Researcher: The target is a peptidase C39 domain-containing protein from Chitinophaga: MDMIQTSNPQSKKHPFPHCKQRGKTDDGPACLHILSTHFGKNFTPEYVRSLWATAESGSPLQDLGDAAGKIGFGTLGAKVSLADLLSLDLLPCIGYWDQRRFIVVYKIRGDKIYVSDPAAGLITLDKSDFLRGWTQDGEYGIMLYLDPSPPDF

The starting binder is a nanobody, numbered sequentially along its chain: QVQLVESGGGLVQAGGSLRLSCAASGRTSSILIIGWFRQAPGKEREIVGAIRWRSGKAYYADSVRGRVTISRDYAQNTVYLQMNSLKPEDTAVYYCAALLLGNGVIILDSNGYLYWGQGTQVTVSS

How does it sit?

Modeller: Its CDR3 loop lies along the target's strand from Gly74 to Lys79, mixing backbone hydrogen bonds with hydrophobic packing. In CDR2, Arg52 and Lys57 form salt bridges with target Asp89, while CDR1 meets target Leu88, Tyr145 and Asp147. All structures and outcomes here are computed, not measured.

Researcher: Binder Arg54 rests against target Pro150, and Ile106 grazes target Gly77 and Ala78. Do Arg54 to Tyr and Ile106 to Thr strengthen or weaken the complex?

Modeller: Neither, in the prediction. Tyrosine lies against target Ser149 and threonine grazes Gly77, apparently trading one modest contact for another.

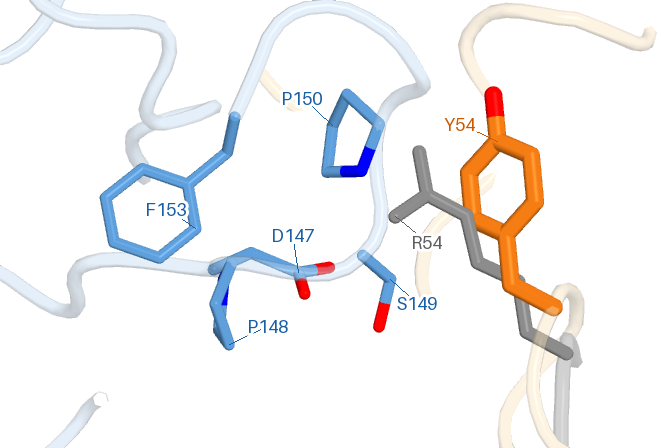
Arg54 to Tyr near target Ser149 and Pro150, with the old side chain gray, the new one orange and target residues blue. Throughout, dashed lines are the polar contacts of just the one model drawn; a bond that most other predictions lack is treated as absent in the text.

Researcher: Binder Ile33 packs against target Leu88, and Asn103 skims target Gly65, Asp66, Gly69 and Thr75. Do Ile33 to Arg and Asn103 to Leu make a weaker binder?

Modeller: No, predicted binding is about unchanged. Arg33 forms a salt bridge with target Asp89 and several hydrogen bonds, while Leu103 finds no lasting partner. The pose shifts, and CDR3 exchanges backbone bonds to target Thr75 for others to Gly77 and Lys79, so gains and losses may cancel.

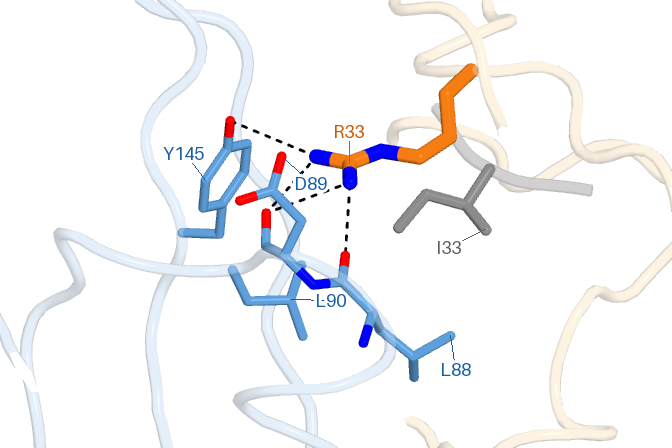
Ile33 to Arg near target Leu88, Asp89 and Tyr145.

Researcher: Binder Leu32 lies against target Tyr145 and Asp147, and Ser110 against Tyr140. Do Leu32 to Ser and Ser110 to Ile bring stronger binding?

Modeller: No, modelled binding roughly matches the start. Ser32 hydrogen-bonds to the same partners, and Ile110 packs against target Leu76, Ala78 and Val80. The pose moves and binder Gly102 loses a bond to target Thr75, perhaps offsetting those gains.

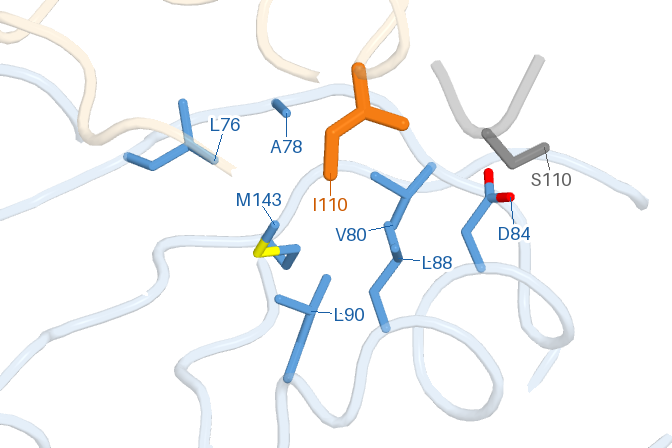
Ser110 to Ile near target Leu76, Ala78 and Val80, with the old binder laid onto the new pose.

Researcher: Binder Leu99 packs against target Leu76. Where does the Leu99 to Tyr variant stand?

Modeller: Ahead in predicted binding, so it becomes the working design. Tyrosine keeps Leu76 and also reaches target Leu88, probably covering more hydrophobic surface.

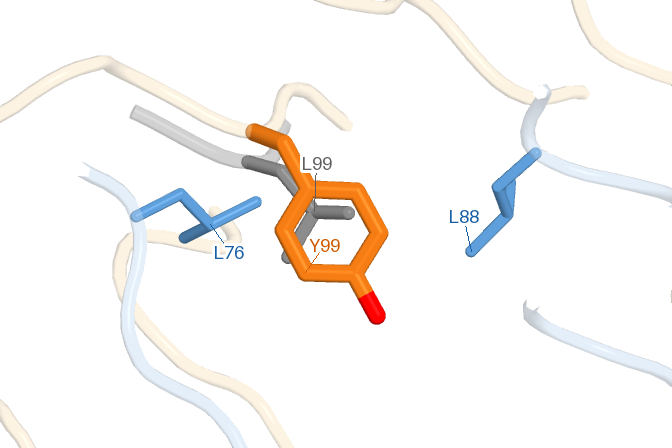
Leu99 to Tyr beside target Leu76 and Leu88.

Researcher: Binder Arg54 now just brushes target Asp147, Ser149 and Pro150. How would Arg54 to Tyr alone change the interaction?

Modeller: It is predicted to weaken it. Tyrosine makes no stable contact. Losing a positive charge near Asp147 might matter, but the earlier pair tolerates this substitution, so the explanation is uncertain.

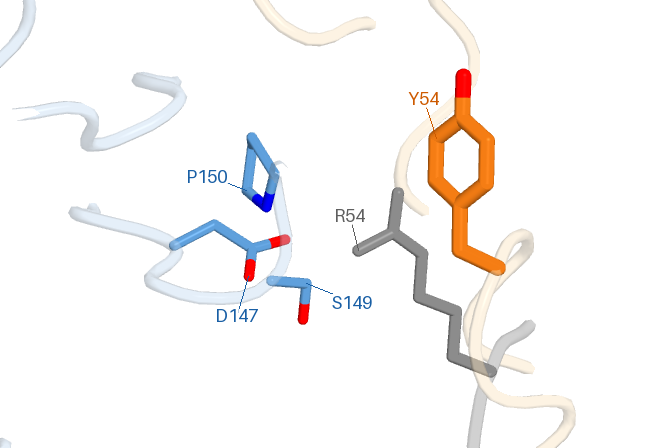
Arg54 to Tyr near target Asp147, Ser149 and Pro150.

Researcher: Binder Asp109 grazes target Lys79, and Gly112 has no regular partner. Do Asp109 to Arg and Gly112 to Leu strengthen or weaken the complex?

Modeller: They weaken it greatly in the prediction. No reliable pose emerges, so the contacts offer no explanation, and neither substitution can be singled out.

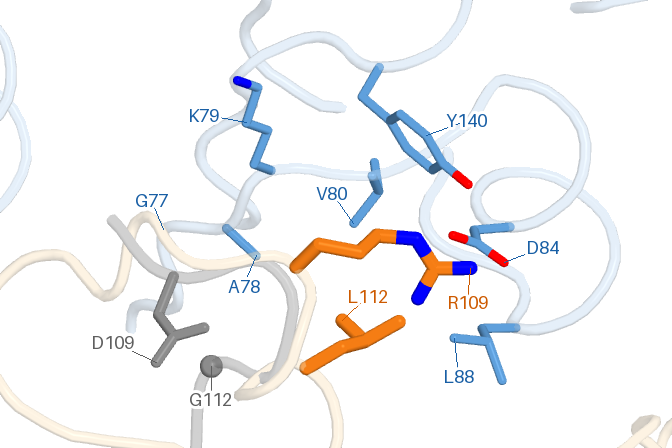
Gly112 to Leu and Asp109 to Arg near target Ala78, Lys79 and Val80.

Researcher: Binder Leu100 skims target Thr75 and Leu76, while Asp109 and Ser110 skim Lys79. Do Leu100 to Gln, Asp109 to Arg and Ser110 to Glu make a weaker binder?

Modeller: No, a stronger one by prediction, and all three enter the working design. Their own contacts stay faint, but binder Leu108 gains packing against target Gly77, and Asn111 a backbone bond with target Lys79. Together they may seat the loop better along the strand.

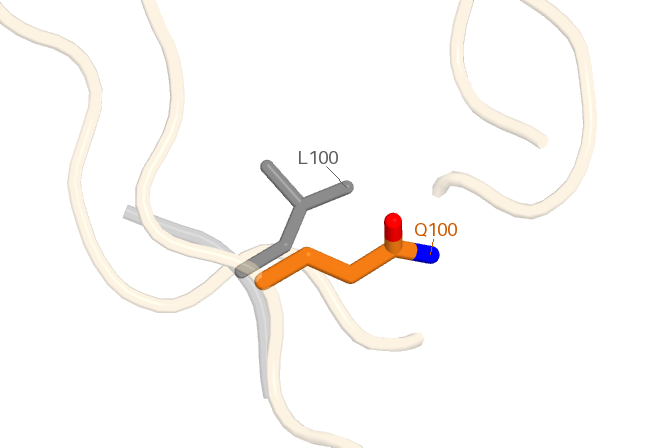
Leu100 to Gln, with no target residue close enough to draw.

Researcher: Binder Ile33 contacts target Leu88, Lys57 grazes Asp89, and Ile107 grazes Gly77. Do Ile33 to Met, Lys57 to Asp and Ile107 to Met bring stronger binding?

Modeller: No, predicted binding weakens sharply. Met33 keeps Leu88, but the other two lose contact. Binder Asn111 loses its backbone bond, and Tyr59 and Leu108 lose some packing. Repulsion between Asp57 and target Asp89 is plausible, though untested alone.

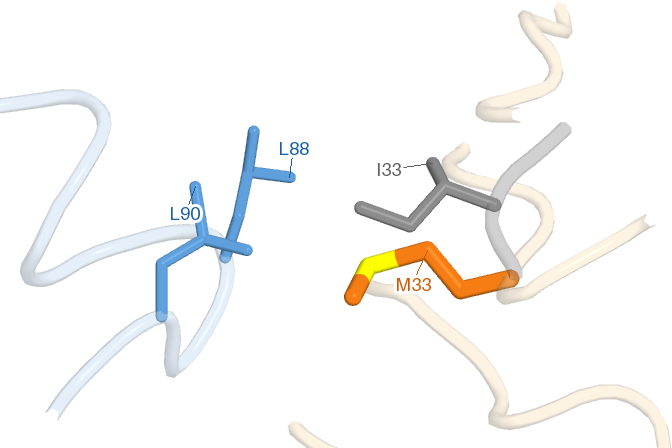
Ile33 to Met beside target Leu88 and Leu90.

Researcher: Binder Ile33 meets target Leu88, and Arg54 now pairs with Asp147. Ile106 packs against target Leu61, Gln62, Gly65 and Leu144, its backbone bonding to Gln62. Where does a variant with Ile33 to Leu, Arg54 to Ser and Ile106 to Pro stand?

Modeller: Far behind in predicted binding, with no dependable pose. Serine removes a charge and proline a backbone hydrogen-bond donor, but their effects cannot be separated here.

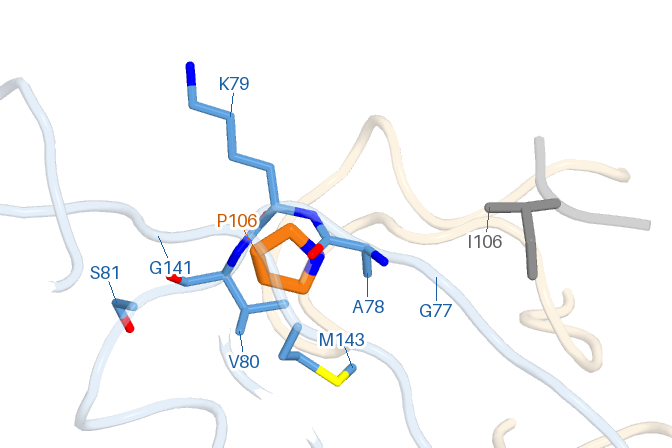
Ile106 to Pro near target Gly77, Ala78 and Lys79, with the variant laid onto the earlier design's pose.

Researcher: Binder Tyr99 covers target Leu76 and Leu88, and Leu108 contacts Leu61, Gly77, Ala78 and Ile142. How would Tyr99 to Ile and Leu108 to Ile change the interaction?

Modeller: They are predicted to strengthen it, and both join the working design. Ile99 keeps only Leu76, and Ile108 only Gly77 and Ala78, but binder Arg109 gains a backbone bond with target Lys79. Beta-branched residues favor extended backbones, which may help the loop pair with the strand.

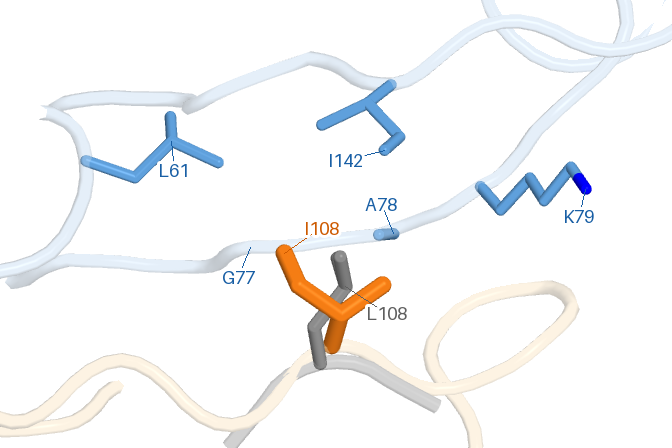
Leu108 to Ile near target Gly77, Ala78 and Lys79.

Researcher: Binder Arg54 brushes target Ser149 and Pro150, and Gly112 brushes Leu76 and Ala78. Do Arg54 to Ser and Gly112 to Leu strengthen or weaken the complex?

Modeller: Neither, as modelled, so they are left out. Ser54 loses contact and Leu112 packs against Ala78. Binder Arg52 gains a salt bridge with target Asp147 and Glu110 packs against Lys79, but binder Gly104 and Asn111 each lose a backbone bond, possibly evening things out.

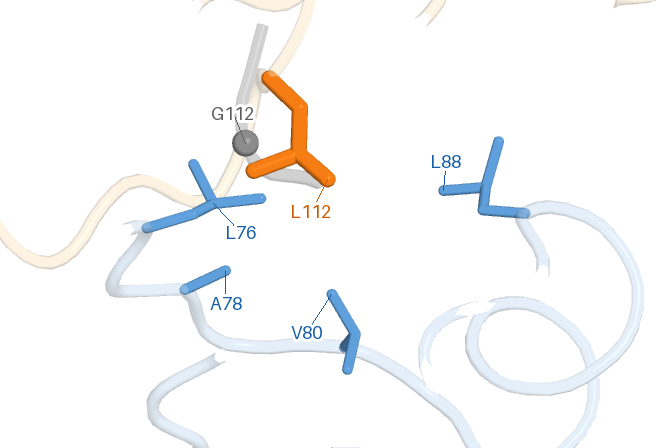
Gly112 to Leu near target Leu76, Ala78 and Val80.

Researcher: Binder Ala50 only just reaches target Leu88. Does Ala50 to Asp make a weaker binder?

Modeller: Yes, far weaker by prediction. The contact remains faint and explains little. A carboxylate may be poorly solvated beside that leucine, or repelled by target Asp89.

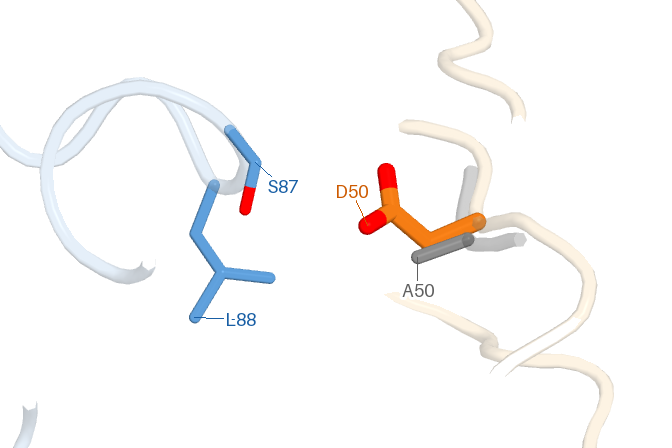
Ala50 to Asp near target Ser87 and Leu88.

Researcher: Binder Ile106 packs against target Gln62, Gly65 and Leu144, with a backbone bond to Gln62. Does Ile106 to Pro alone bring stronger binding?

Modeller: No, predicted binding falls steeply. Proline keeps the packing and adds target Leu61, but the bonds from binder positions 104 and 106 to Gln62 disappear. Its rigid ring and missing amide hydrogen probably disrupt this stretch of backbone.

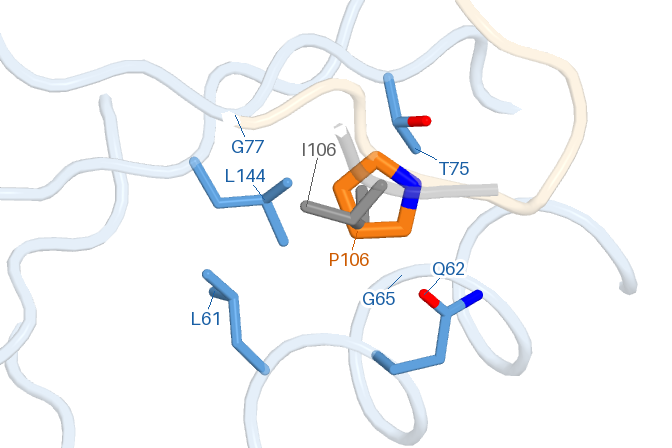
Ile106 to Pro near target Leu61, Gln62, Gly65 and Leu144.

Researcher: Binder Ile33 contacts target Leu88, Ile107 skims Gly77, and Gly112 skims Leu76 and Ala78. Where does a variant with Ile33 to Ala, Ile107 to Arg and Gly112 to Leu stand?

Modeller: Behind the working design, by prediction. Leu112 nestles among target Leu76, Ala78, Val80, Leu88 and Tyr145, while Arg107 still skims Gly77. Ala33 loses Leu88, and binder Arg52 switches its salt bridge from target Asp89 to Asp147. Those losses may outweigh the new packing.

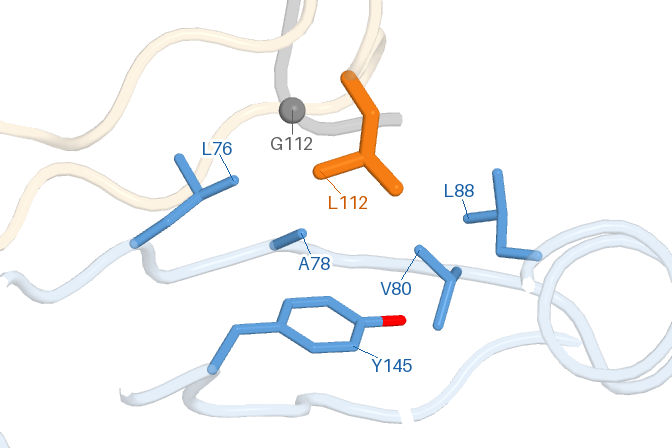
Gly112 to Leu among target Leu76, Ala78, Val80, Leu88 and Tyr145.

Researcher: Binder Leu101 lies against target Gly74 and Asp147. How would Leu101 to Asn change the interaction?

Modeller: It is predicted to weaken it greatly, leaving no trustworthy pose. Leucine's nonpolar bulk probably anchors the loop in a way the polar amide cannot.

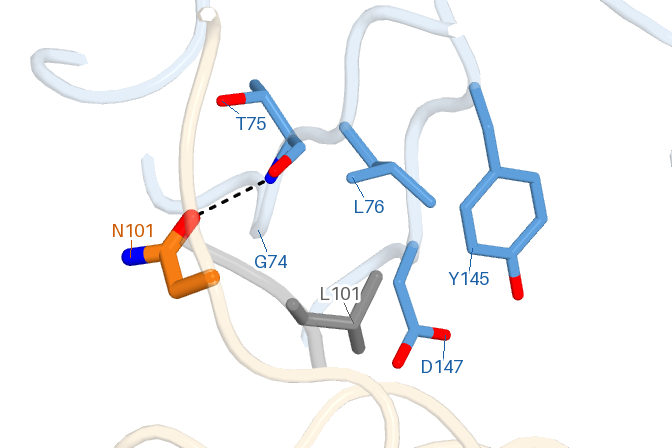
Leu101 to Asn near target Gly74, Thr75 and Asp147.

Researcher: Binder Ile106 still contacts target Gln62, Gly65 and Leu144, and Tyr113 grazes Leu88. Do Ile106 to Pro and Tyr113 to Phe strengthen or weaken the complex?

Modeller: They weaken it in the prediction, though less than proline alone. Phe113 packs against Leu88, perhaps compensating partly. Pro106 contacts only target Leu61, and both backbone bonds to Gln62 are again lost.

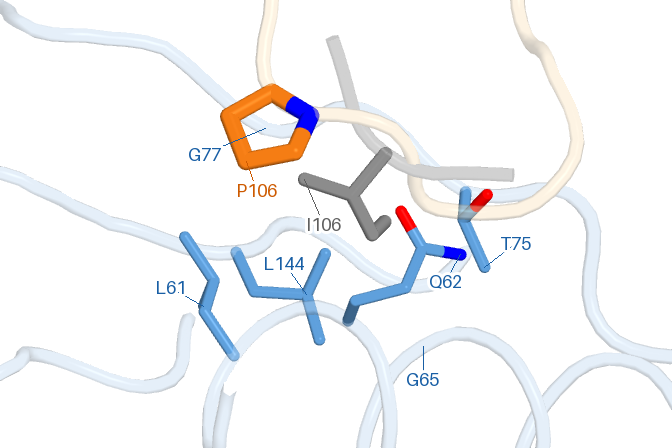
Ile106 to Pro near target Leu61, Gln62 and Leu144.

Researcher: Which design comes out best?

Modeller: The one carrying Leu99 to Ile, Leu100 to Gln, Leu108 to Ile, Asp109 to Arg and Ser110 to Glu. It is predicted to bind far better than the start, with a confidently modelled interface: QVQLVESGGGLVQAGGSLRLSCAASGRTSSILIIGWFRQAPGKEREIVGAIRWRSGKAYYADSVRGRVTISRDYAQNTVYLQMNSLKPEDTAVYYCAAIQLGNGVIIIRENGYLYWGQGTQVTVSS

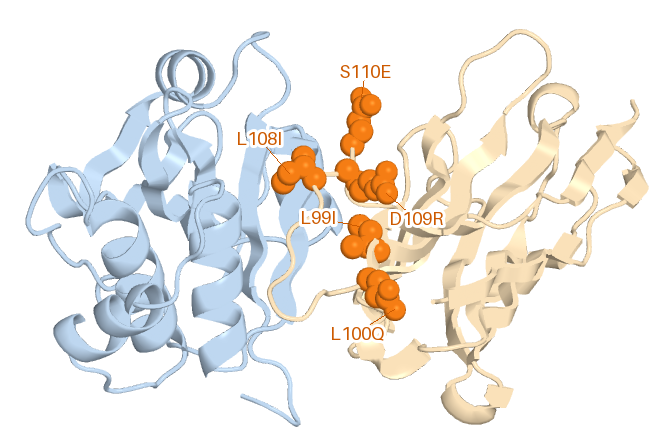
The final complex, with the target pale blue, the binder pale orange and side chains that differ from the start as orange spheres.

Researcher: What does this target want from a binder?

Modeller: The predictions favor a CDR3 backbone that hydrogen-bonds along the target: Gly102 and Gly104 to target Thr75, Gly104 and Ile106 to Gln62, and Arg109 and Asn111 to Lys79. Hydrophobic binder side chains support it, with Ile99 on target Leu76, Leu101 by Gly74, Ile106 against Leu144 and Ile108 on Ala78. Beside these, binder Leu32 and Ile33 cover target Tyr145 and Leu88, and Arg52 supplies a positive charge for target Asp89.

They disfavor proline at binder position 106, asparagine at 101, aspartate at 50 and, less consistently, tyrosine at 54. Extra side-chain contacts tend to bring no predicted gain when backbone hydrogen bonds are lost along the way.